# Mutating a nanobody against a plasmid stabilization protein

A tyrosine on one of the target's helices marked the binding site, with a methionine on one side and glutamates on the other. The target was a plasmid stabilization protein from Hyphomicrobiales, and the binder was a nanobody of 126 residues.

Target sequence: MRVELAAKAESDLRDIALFIAADNPARAMSFYEELETACLELARFPERFQVIHSSDGAEIRRRVYGKYVILYRFFKIRIVVLRVVRGSINLDALFDGSDSEI

Starting nanobody: QVQLVESGGGLVQAGGSLRLSCAASGNISIFYSVGWYRQTPGSQRELVATIPVIGFIAAGNTNYVDSVKGRFTISGDNAKNTVYLQMSSLKPEDTAVYYCNLKRLLKLLTGPYEYWGQGTQVTVSS

Computed backbone of the complex, before any changes:
Amino acid sequence: MRVELAAKAESDLRDIALFIAADNPARAMSFYEELETACLELARFPERFQVIHSSDGAEIRRRVYGKYVILYRFFKIRIVVLRVVRGSINLDALFDGSDSEI
Amino acid sequence: QVQLVESGGGLVQAGGSLRLSCAASGNISIFYSVGWYRQTPGSQRELVATIPVIGFIAAGNTNYVDSVKGRFTISGDNAKNTVYLQMSSLKPEDTAVYYCNLKRLLKLLTGPYEYWGQGTQVTVSS
């Protein structure tokens, strides 16, 4: 089972870390490691978390981690983390476009 | 794809100073560690200095090999995506090719775990 980050998810993690680092660089480092661990843990039980969007055989699931949510897709032996965003974000706006663009 | 370009090397007399620069370009992800390494012919590259960074913002303590402590200082400039090695009180033993290194923090992605520059020659004459 392999966990991958989409380009937007990598940018999300970078932006979260830089935001925290403005005040607390050490906490930015430790929180980044926590989020990465939470992403890697998806491989243990990839169907554990709630499906929040389903389209044409593609399911998008949500893992809550603190004030953030990890959005991912699981298919066969692959998990792709699509986004890591604040839990307050409007998820409907993320799905207005193509599923490949969230 | 990340590229690292070192500059600032050259010939200097013992006791002199040089400032090496490592400019990073491309789609730079988050990096845990930026380092300077050096190598003489026939030897393995050896660590000189490291600094943990997030987007070139210092995020922890610097580390130095004992032979350069008090003489070399590693620092970063987030606005320029650049890391520096300030070298002072240079000795002939410091003669080497100096390499910049970035180590990726993300265990999830495929692709290069490390990025290396092409190196810059430092030659310290007696």

Numbering runs sequentially along each chain, without an antibody scheme. That tyrosine was the target's Y32, and the binder's CDR3 lay across it and reached toward the strand residues V3 and L5. CDR1 met the target's R14 and M29, while CDR2 touched its A17, P25, A28 and M29.

All structures and effects on binding described here were computed, and none was measured. Each variant was made from the best design so far, the incumbent, and compared with it.

## Variant 1: L105I

L105I, in CDR3, was predicted to boost binding and gave the new incumbent. Leucine had touched the target's M29 and Y32, whereas isoleucine touched only M29. Elsewhere, binder A59 gained contact with M29, while binder I54 lost the target's A17 and binder L109 lost its L5. Isoleucine branches closer to the backbone and may have settled the loop differently, but the contacts alone did not explain the gain.

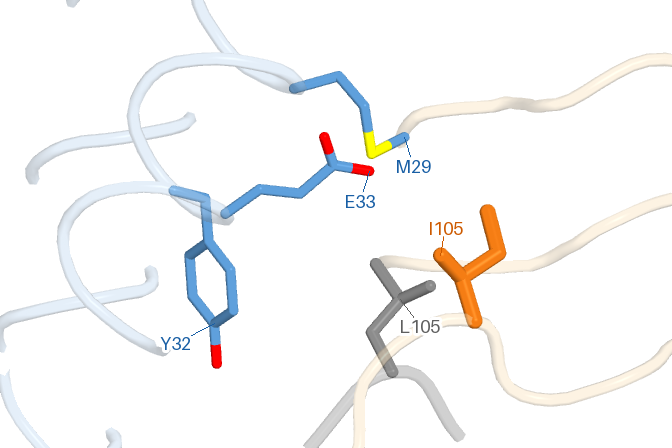
L105I is shown near target M29, Y32 and E33, with the old side chain gray, the new one orange and target residues blue. These views use one predicted model apiece and draw its polar contacts as dashes; the text follows the consensus of the predictions, so the two can differ.

## Variant 2: L108H

L108H scored below the incumbent and was dropped. This CDR3 leucine had nestled against the target's V3, L5, E36 and L40, with a backbone hydrogen bond to E36. With histidine, the complex could not be modelled reliably. A flat, polar ring was probably a poor match for this largely aliphatic patch.

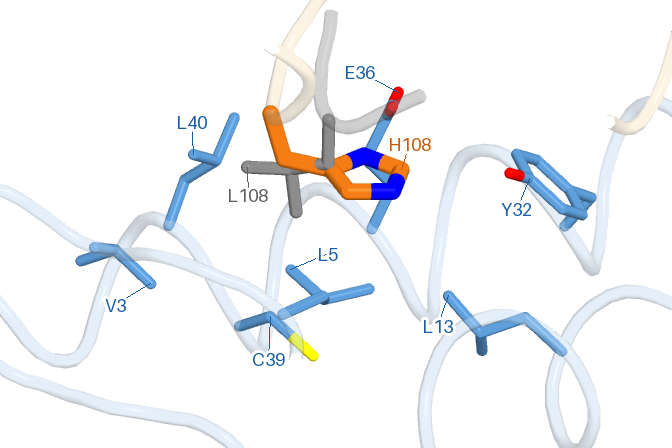
L108H is shown among target V3, L5, E36 and L40.

## Variant 3: L108W

Tryptophan at the same position, L108W, was predicted to diminish binding and was set aside. No dependable pose emerged to replace the leucine's contacts. Since tryptophan is largely nonpolar, the result suggested that size and shape mattered here as well as hydrophobicity.

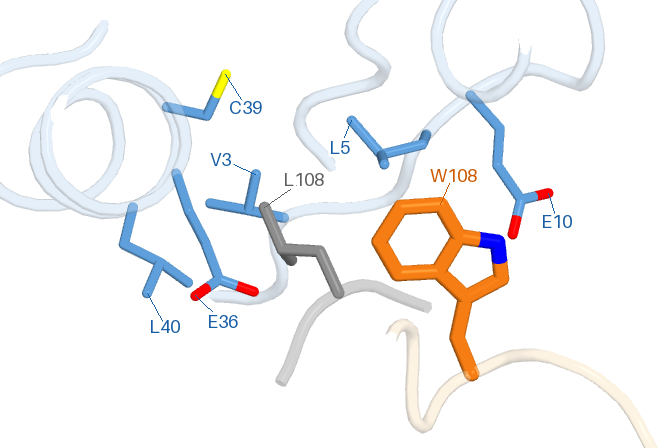
L108W, laid onto the earlier pose, appears beside target V3, L5, E36 and L40.

## Variant 4: I30E/F31Y

The CDR1 pair I30E/F31Y scored about level with the incumbent, which stayed. Binder I30 had rested against the target's R14 and L18. Glutamate formed a salt bridge with R14 but also approached the like-charged target E10, so attraction and repulsion may have offset each other. Binder Y31 kept the phenylalanine's contacts with target A17, M29 and Y32. The pose also shifted, moving binder I54 from the target's A28 and M29 to its A17 and L18.

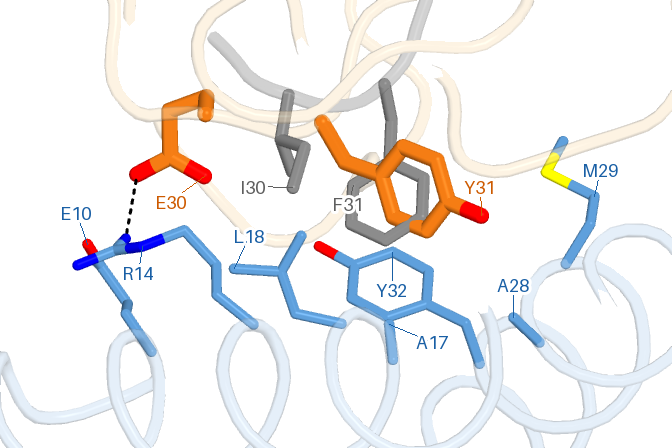
I30E/F31Y is shown with target E10, R14, A17, L18, M29 and Y32.

## Variant 5: S29A

Predicted binding fell with S29A, and the serine was retained. This CDR1 residue had made no lasting contact with the target, yet the alanine variant could not be placed with confidence. Its hydroxyl may have supported the loop's shape, though the contacts offered no explanation.

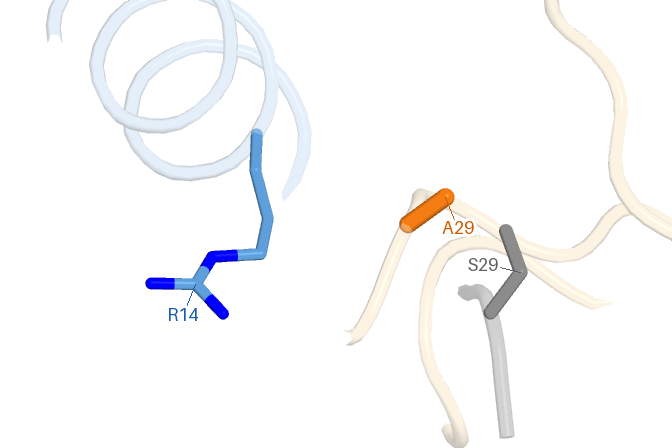
S29A is shown near target R14.

## Variant 6: K107R/L108Y

K107R/L108Y, in CDR3, scored far below the incumbent and was discarded. Both original residues had hydrogen-bonded to the target's E36 through their backbones, and the variant had no reliable pose. Arginine preserved the charge at 107, while tyrosine put a large ring at 108, but this pair could not separate their effects.

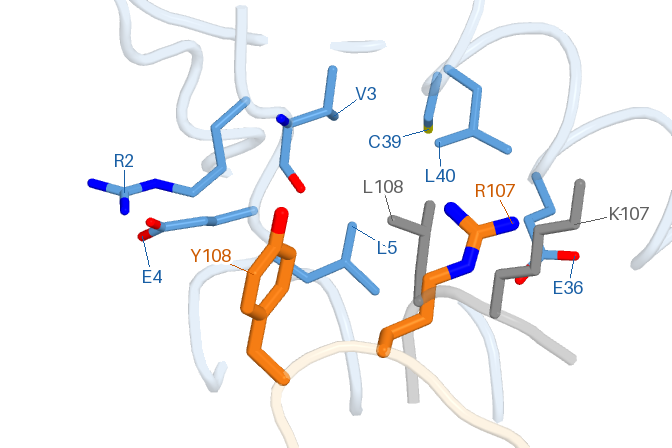
K107R/L108Y, overlaid on the earlier pose, is shown with target V3, L5, E36 and L40.

## Variant 7: V53E/L108Y

V53E/L108Y was predicted to diminish binding sharply and was not kept. Binder V53, in CDR2, had only grazed the target's M29. Glutamate introduced a charge near that nonpolar side chain, while tyrosine again replaced the CDR3 leucine. The binding geometry became uncertain, and either mutation could have contributed.

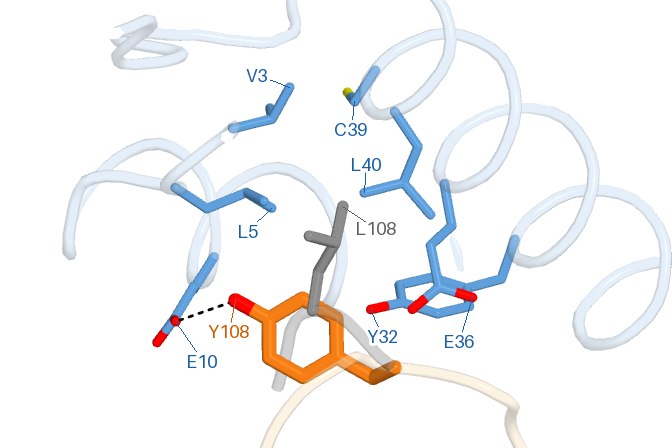
The L108Y mutation is shown among target V3, L5, E36 and L40.

## Variant 8: L106F/L108P

The incumbent also held against L106F/L108P, which scored below it. Binder L106 had lain against the target's Y32 and E36, and no trustworthy pose showed whether phenylalanine could do likewise. Proline lacks an amide hydrogen and restricts the backbone, so it may have disturbed the stretch of CDR3 that bonded to E36.

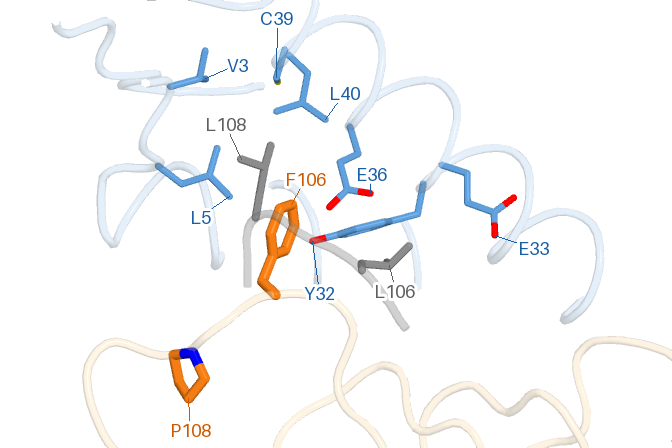
L106F/L108P, laid onto the earlier pose, appears with target V3, L5, Y32, E36 and L40.

## Variant 9: L108Y

On its own, L108Y scored far below the incumbent and was rejected. Once more, the leucine's well-defined contacts gave way to an uncertain pose. Tyrosine alone was thus enough for a large predicted loss, so variants 6 and 7 said little about K107R or V53E.

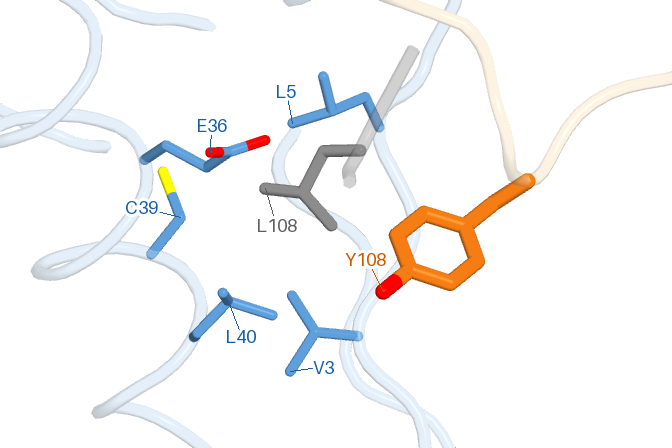
L108Y is superimposed on the earlier pose beside target V3, L5, E36 and L40.

## Variant 10: F31D/L106M

F31D/L106M was predicted to boost binding and became the incumbent, carrying L105I with it. Binder F31 had touched the target's A17, M29 and Y32. Aspartate instead formed a salt bridge with target R14 and a hydrogen bond to target Y32. Methionine at 106 kept the leucine's contacts with the target's Y32 and E36.

In CDR2, P52 gained the target's M29, and I54 traded its A28 for A17 and A21, while A59 lost its contacts. The aspartate's polar bonds were a plausible source of the gain, although neither mutation was tested alone.

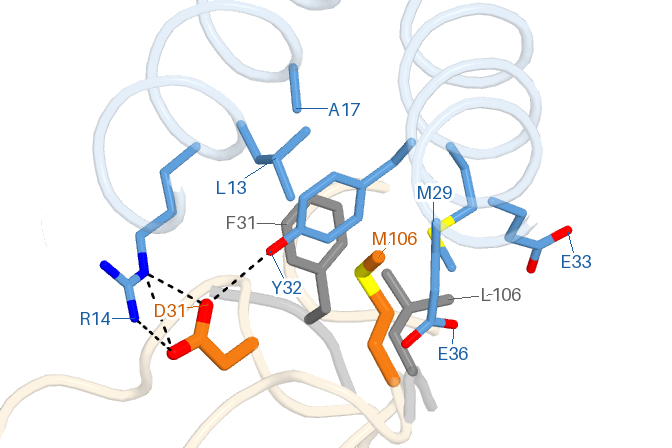
F31D/L106M is shown with target R14, A17, M29, Y32 and E36.

## Variant 11: D31E/M106Y

D31E/M106Y scored below the new incumbent and went no further. Glutamate at 31 kept the charge but lost the bonds to the target's R14 and Y32. Tyrosine at 106 made no steady contact where methionine had met the target's Y32 and E36, and binder I105 lost the target's M29. Both replacements may have been too large for their places, but their effects could not be separated.

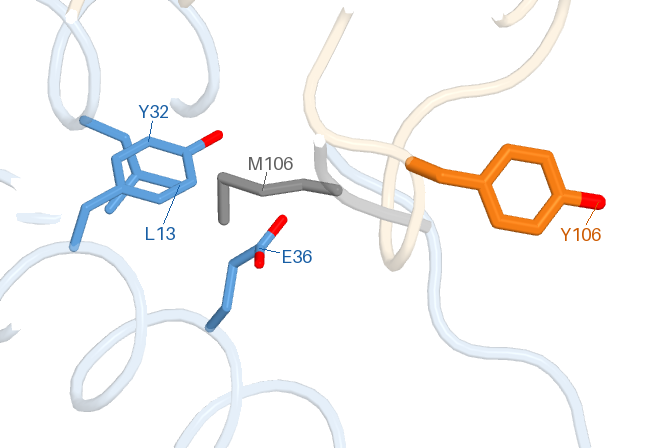
The M106Y mutation is shown near target L13, Y32 and E36.

## Variant 12: I105D

I105D was predicted to diminish binding, so isoleucine stayed. In this incumbent, binder I105 touched both the target's M29 and Y32, and aspartate held neither. Binder D31 also lost its salt bridge and hydrogen bond. A short, charged side chain probably suited this nonpolar surface less well than leucine or isoleucine, and the disturbance appeared to reach CDR1.

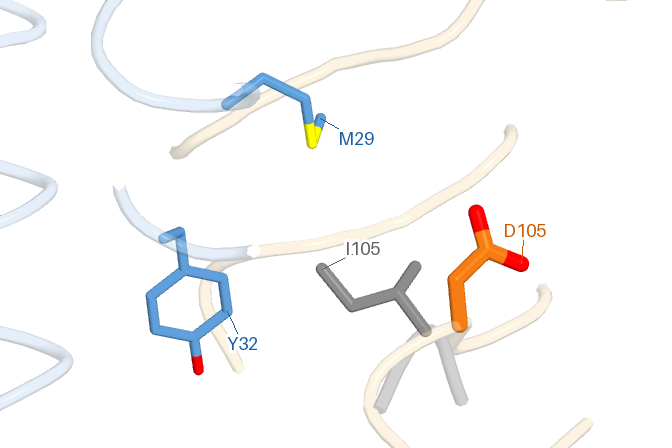
I105D is shown beside target M29 and Y32.

## Variant 13: K107I/L108G

With K107I/L108G, the design scored far below the incumbent and was abandoned. No convincing pose remained in place of the backbone bonds to the target's E36. Glycine left no side chain to cover the target's V3, L5 and L40, which could explain the drop, though isoleucine at 107 may also have mattered.

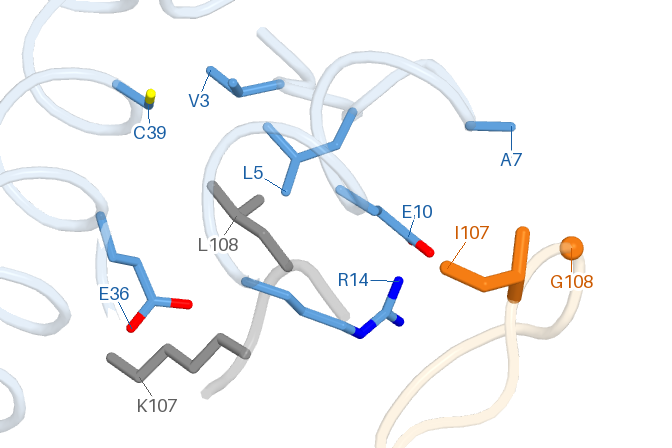
K107I/L108G, laid onto the earlier pose, appears near target V3, L5 and E36.

## Variant 14: A58I/L108Y

A steep fall in predicted binding followed A58I/L108Y, and the incumbent stood. Binder A58, in CDR2, had touched the target's P25. The variant's placement was too uncertain to show whether the bulkier isoleucine fitted there, and L108Y had already caused a similar loss alone.

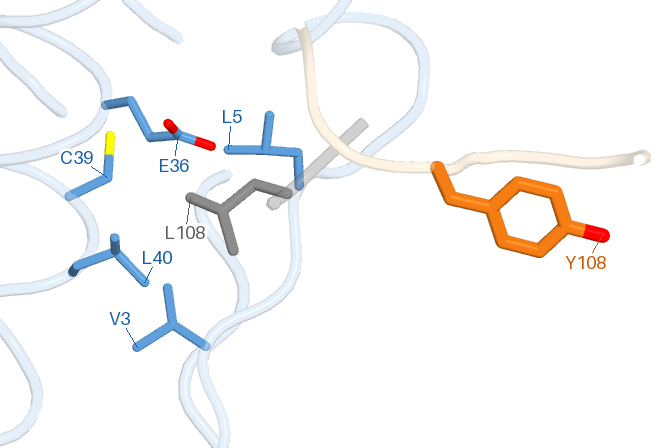
The L108Y mutation, overlaid on the earlier pose, is shown with target V3, L5, E36 and L40.

## Variant 15: M106E/L108W

M106E/L108W scored far below the incumbent and was not carried forward. No reliable complex was obtained. Glutamate at 106 put a negative charge where methionine had touched the target's E36, and repulsion may have compounded the poor fit inferred earlier for tryptophan at 108.

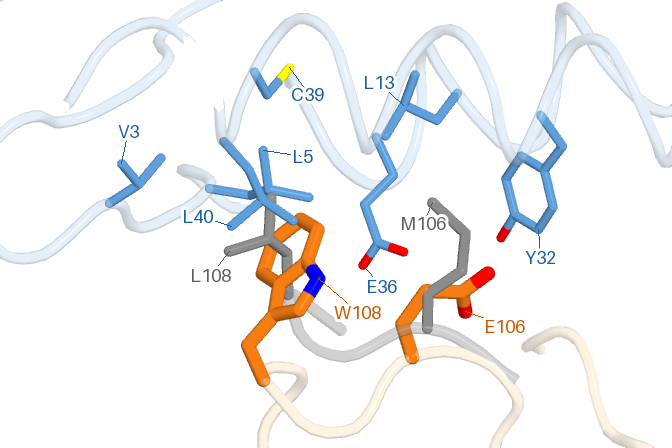
L108W/M106E is superimposed on the earlier pose with target V3, L5, Y32, E36 and L40.

## Variant 16: L108Y

L108Y, now made in the design carrying D31 and M106, was again predicted to diminish binding greatly and was dropped. As before, the pose was left unresolved. The incumbent's added polar bonds to the target's R14 and Y32 apparently could not compensate for losing the leucine.

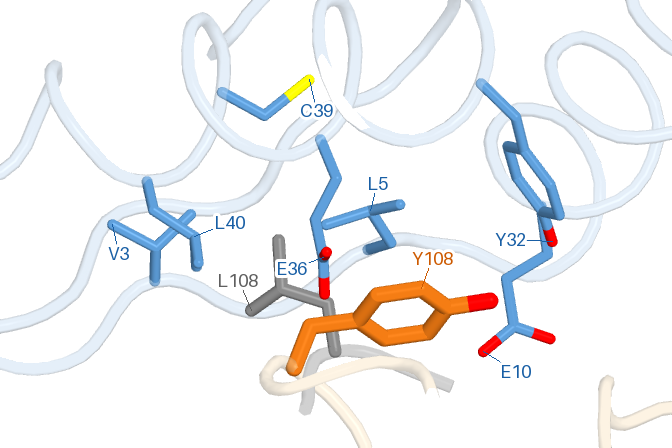
L108Y is shown among target V3, L5, Y32, E36 and L40.

## Variant 17: I57G/M106L

I57G/M106L scored above the incumbent and replaced it. Binder I57, in CDR2, had only brushed the target's A21, and glycine made no steady contact. The restored leucine at 106 touched the target's E33 as well as Y32 and E36. Broader contact there, or a less bulky and more flexible CDR2, could have helped, but neither mutation was isolated.

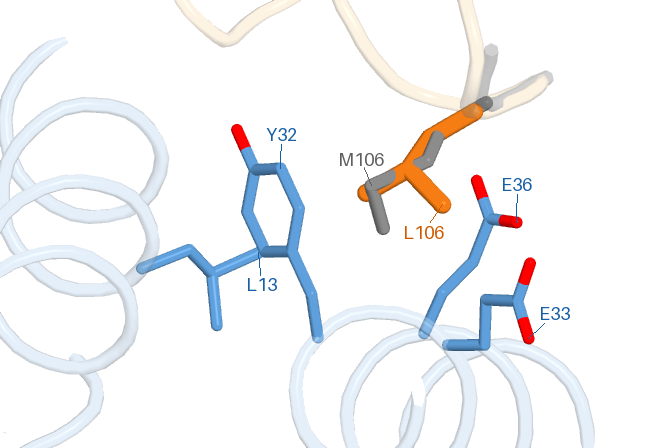
The M106L mutation is shown with target Y32, E33 and E36.

## Variant 18: I54L/L108Y

I54L/L108Y scored far below the incumbent and was discarded. At 54, in CDR2, leucine kept the target's A17 and M29 and gained its Y32, but lost A21 and A28. Tyrosine at 108 could be placed this time. It retained the backbone bond to target E36 and contact with E36 and L40, but lost the target's V3 and L5. This suggested that the ring could not engage the strand as leucine had, although I54L may have shared in the loss.

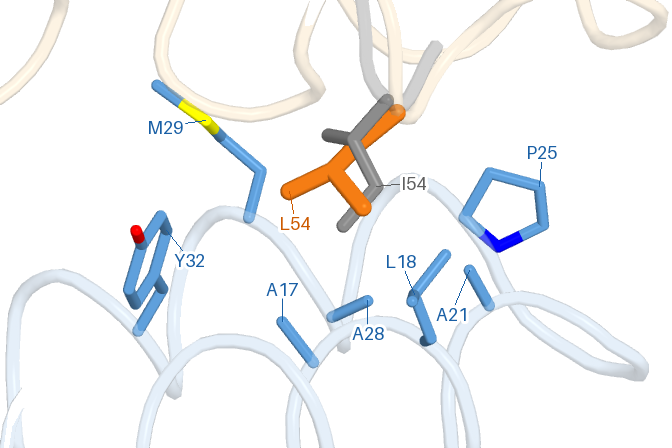
The I54L mutation is shown among target A17, A21, A28, M29 and Y32.

## The final design

Variant 17 was the best overall. It differed from the start by F31D/I57G/L105I and scored far above it, with a predicted interface of moderate confidence.

Final nanobody: QVQLVESGGGLVQAGGSLRLSCAASGNISIDYSVGWYRQTPGSQRELVATIPVIGFGAAGNTNYVDSVKGRFTISGDNAKNTVYLQMSSLKPEDTAVYYCNLKRILKLLTGPYEYWGQGTQVTVSS

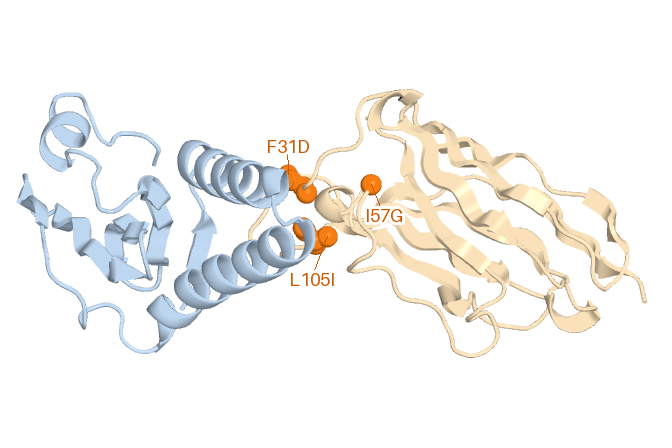
The whole final complex is shown with the target pale blue, the binder pale orange and the side chains that differ from the start as orange spheres.

## What the target wanted from a binder

The predictions favored leucine at binder position 108, against the target's V3, L5 and L40, with the backbone at 107 and 108 bonded to its E36. Around the target's M29 and Y32, they favored aliphatic side chains: isoleucine at 105 and leucine or methionine at 106. The best designs paired these with aspartate at 31, which linked the target's R14 and Y32. In the final model, binder I54 covered the target's A17, A21, A28 and M29, binder T110 hydrogen-bonded to its E10, and position 57 needed no side chain.

The predictions argued most strongly against replacing binder L108: histidine, tryptophan and tyrosine each scored lower alone, as did proline and glycine within pairs. They also disfavored aspartate at 105 and alanine in place of binder S29. Evidence against glutamate at 31, and against aromatic or acidic side chains at 106, was weaker because it came only from paired mutations.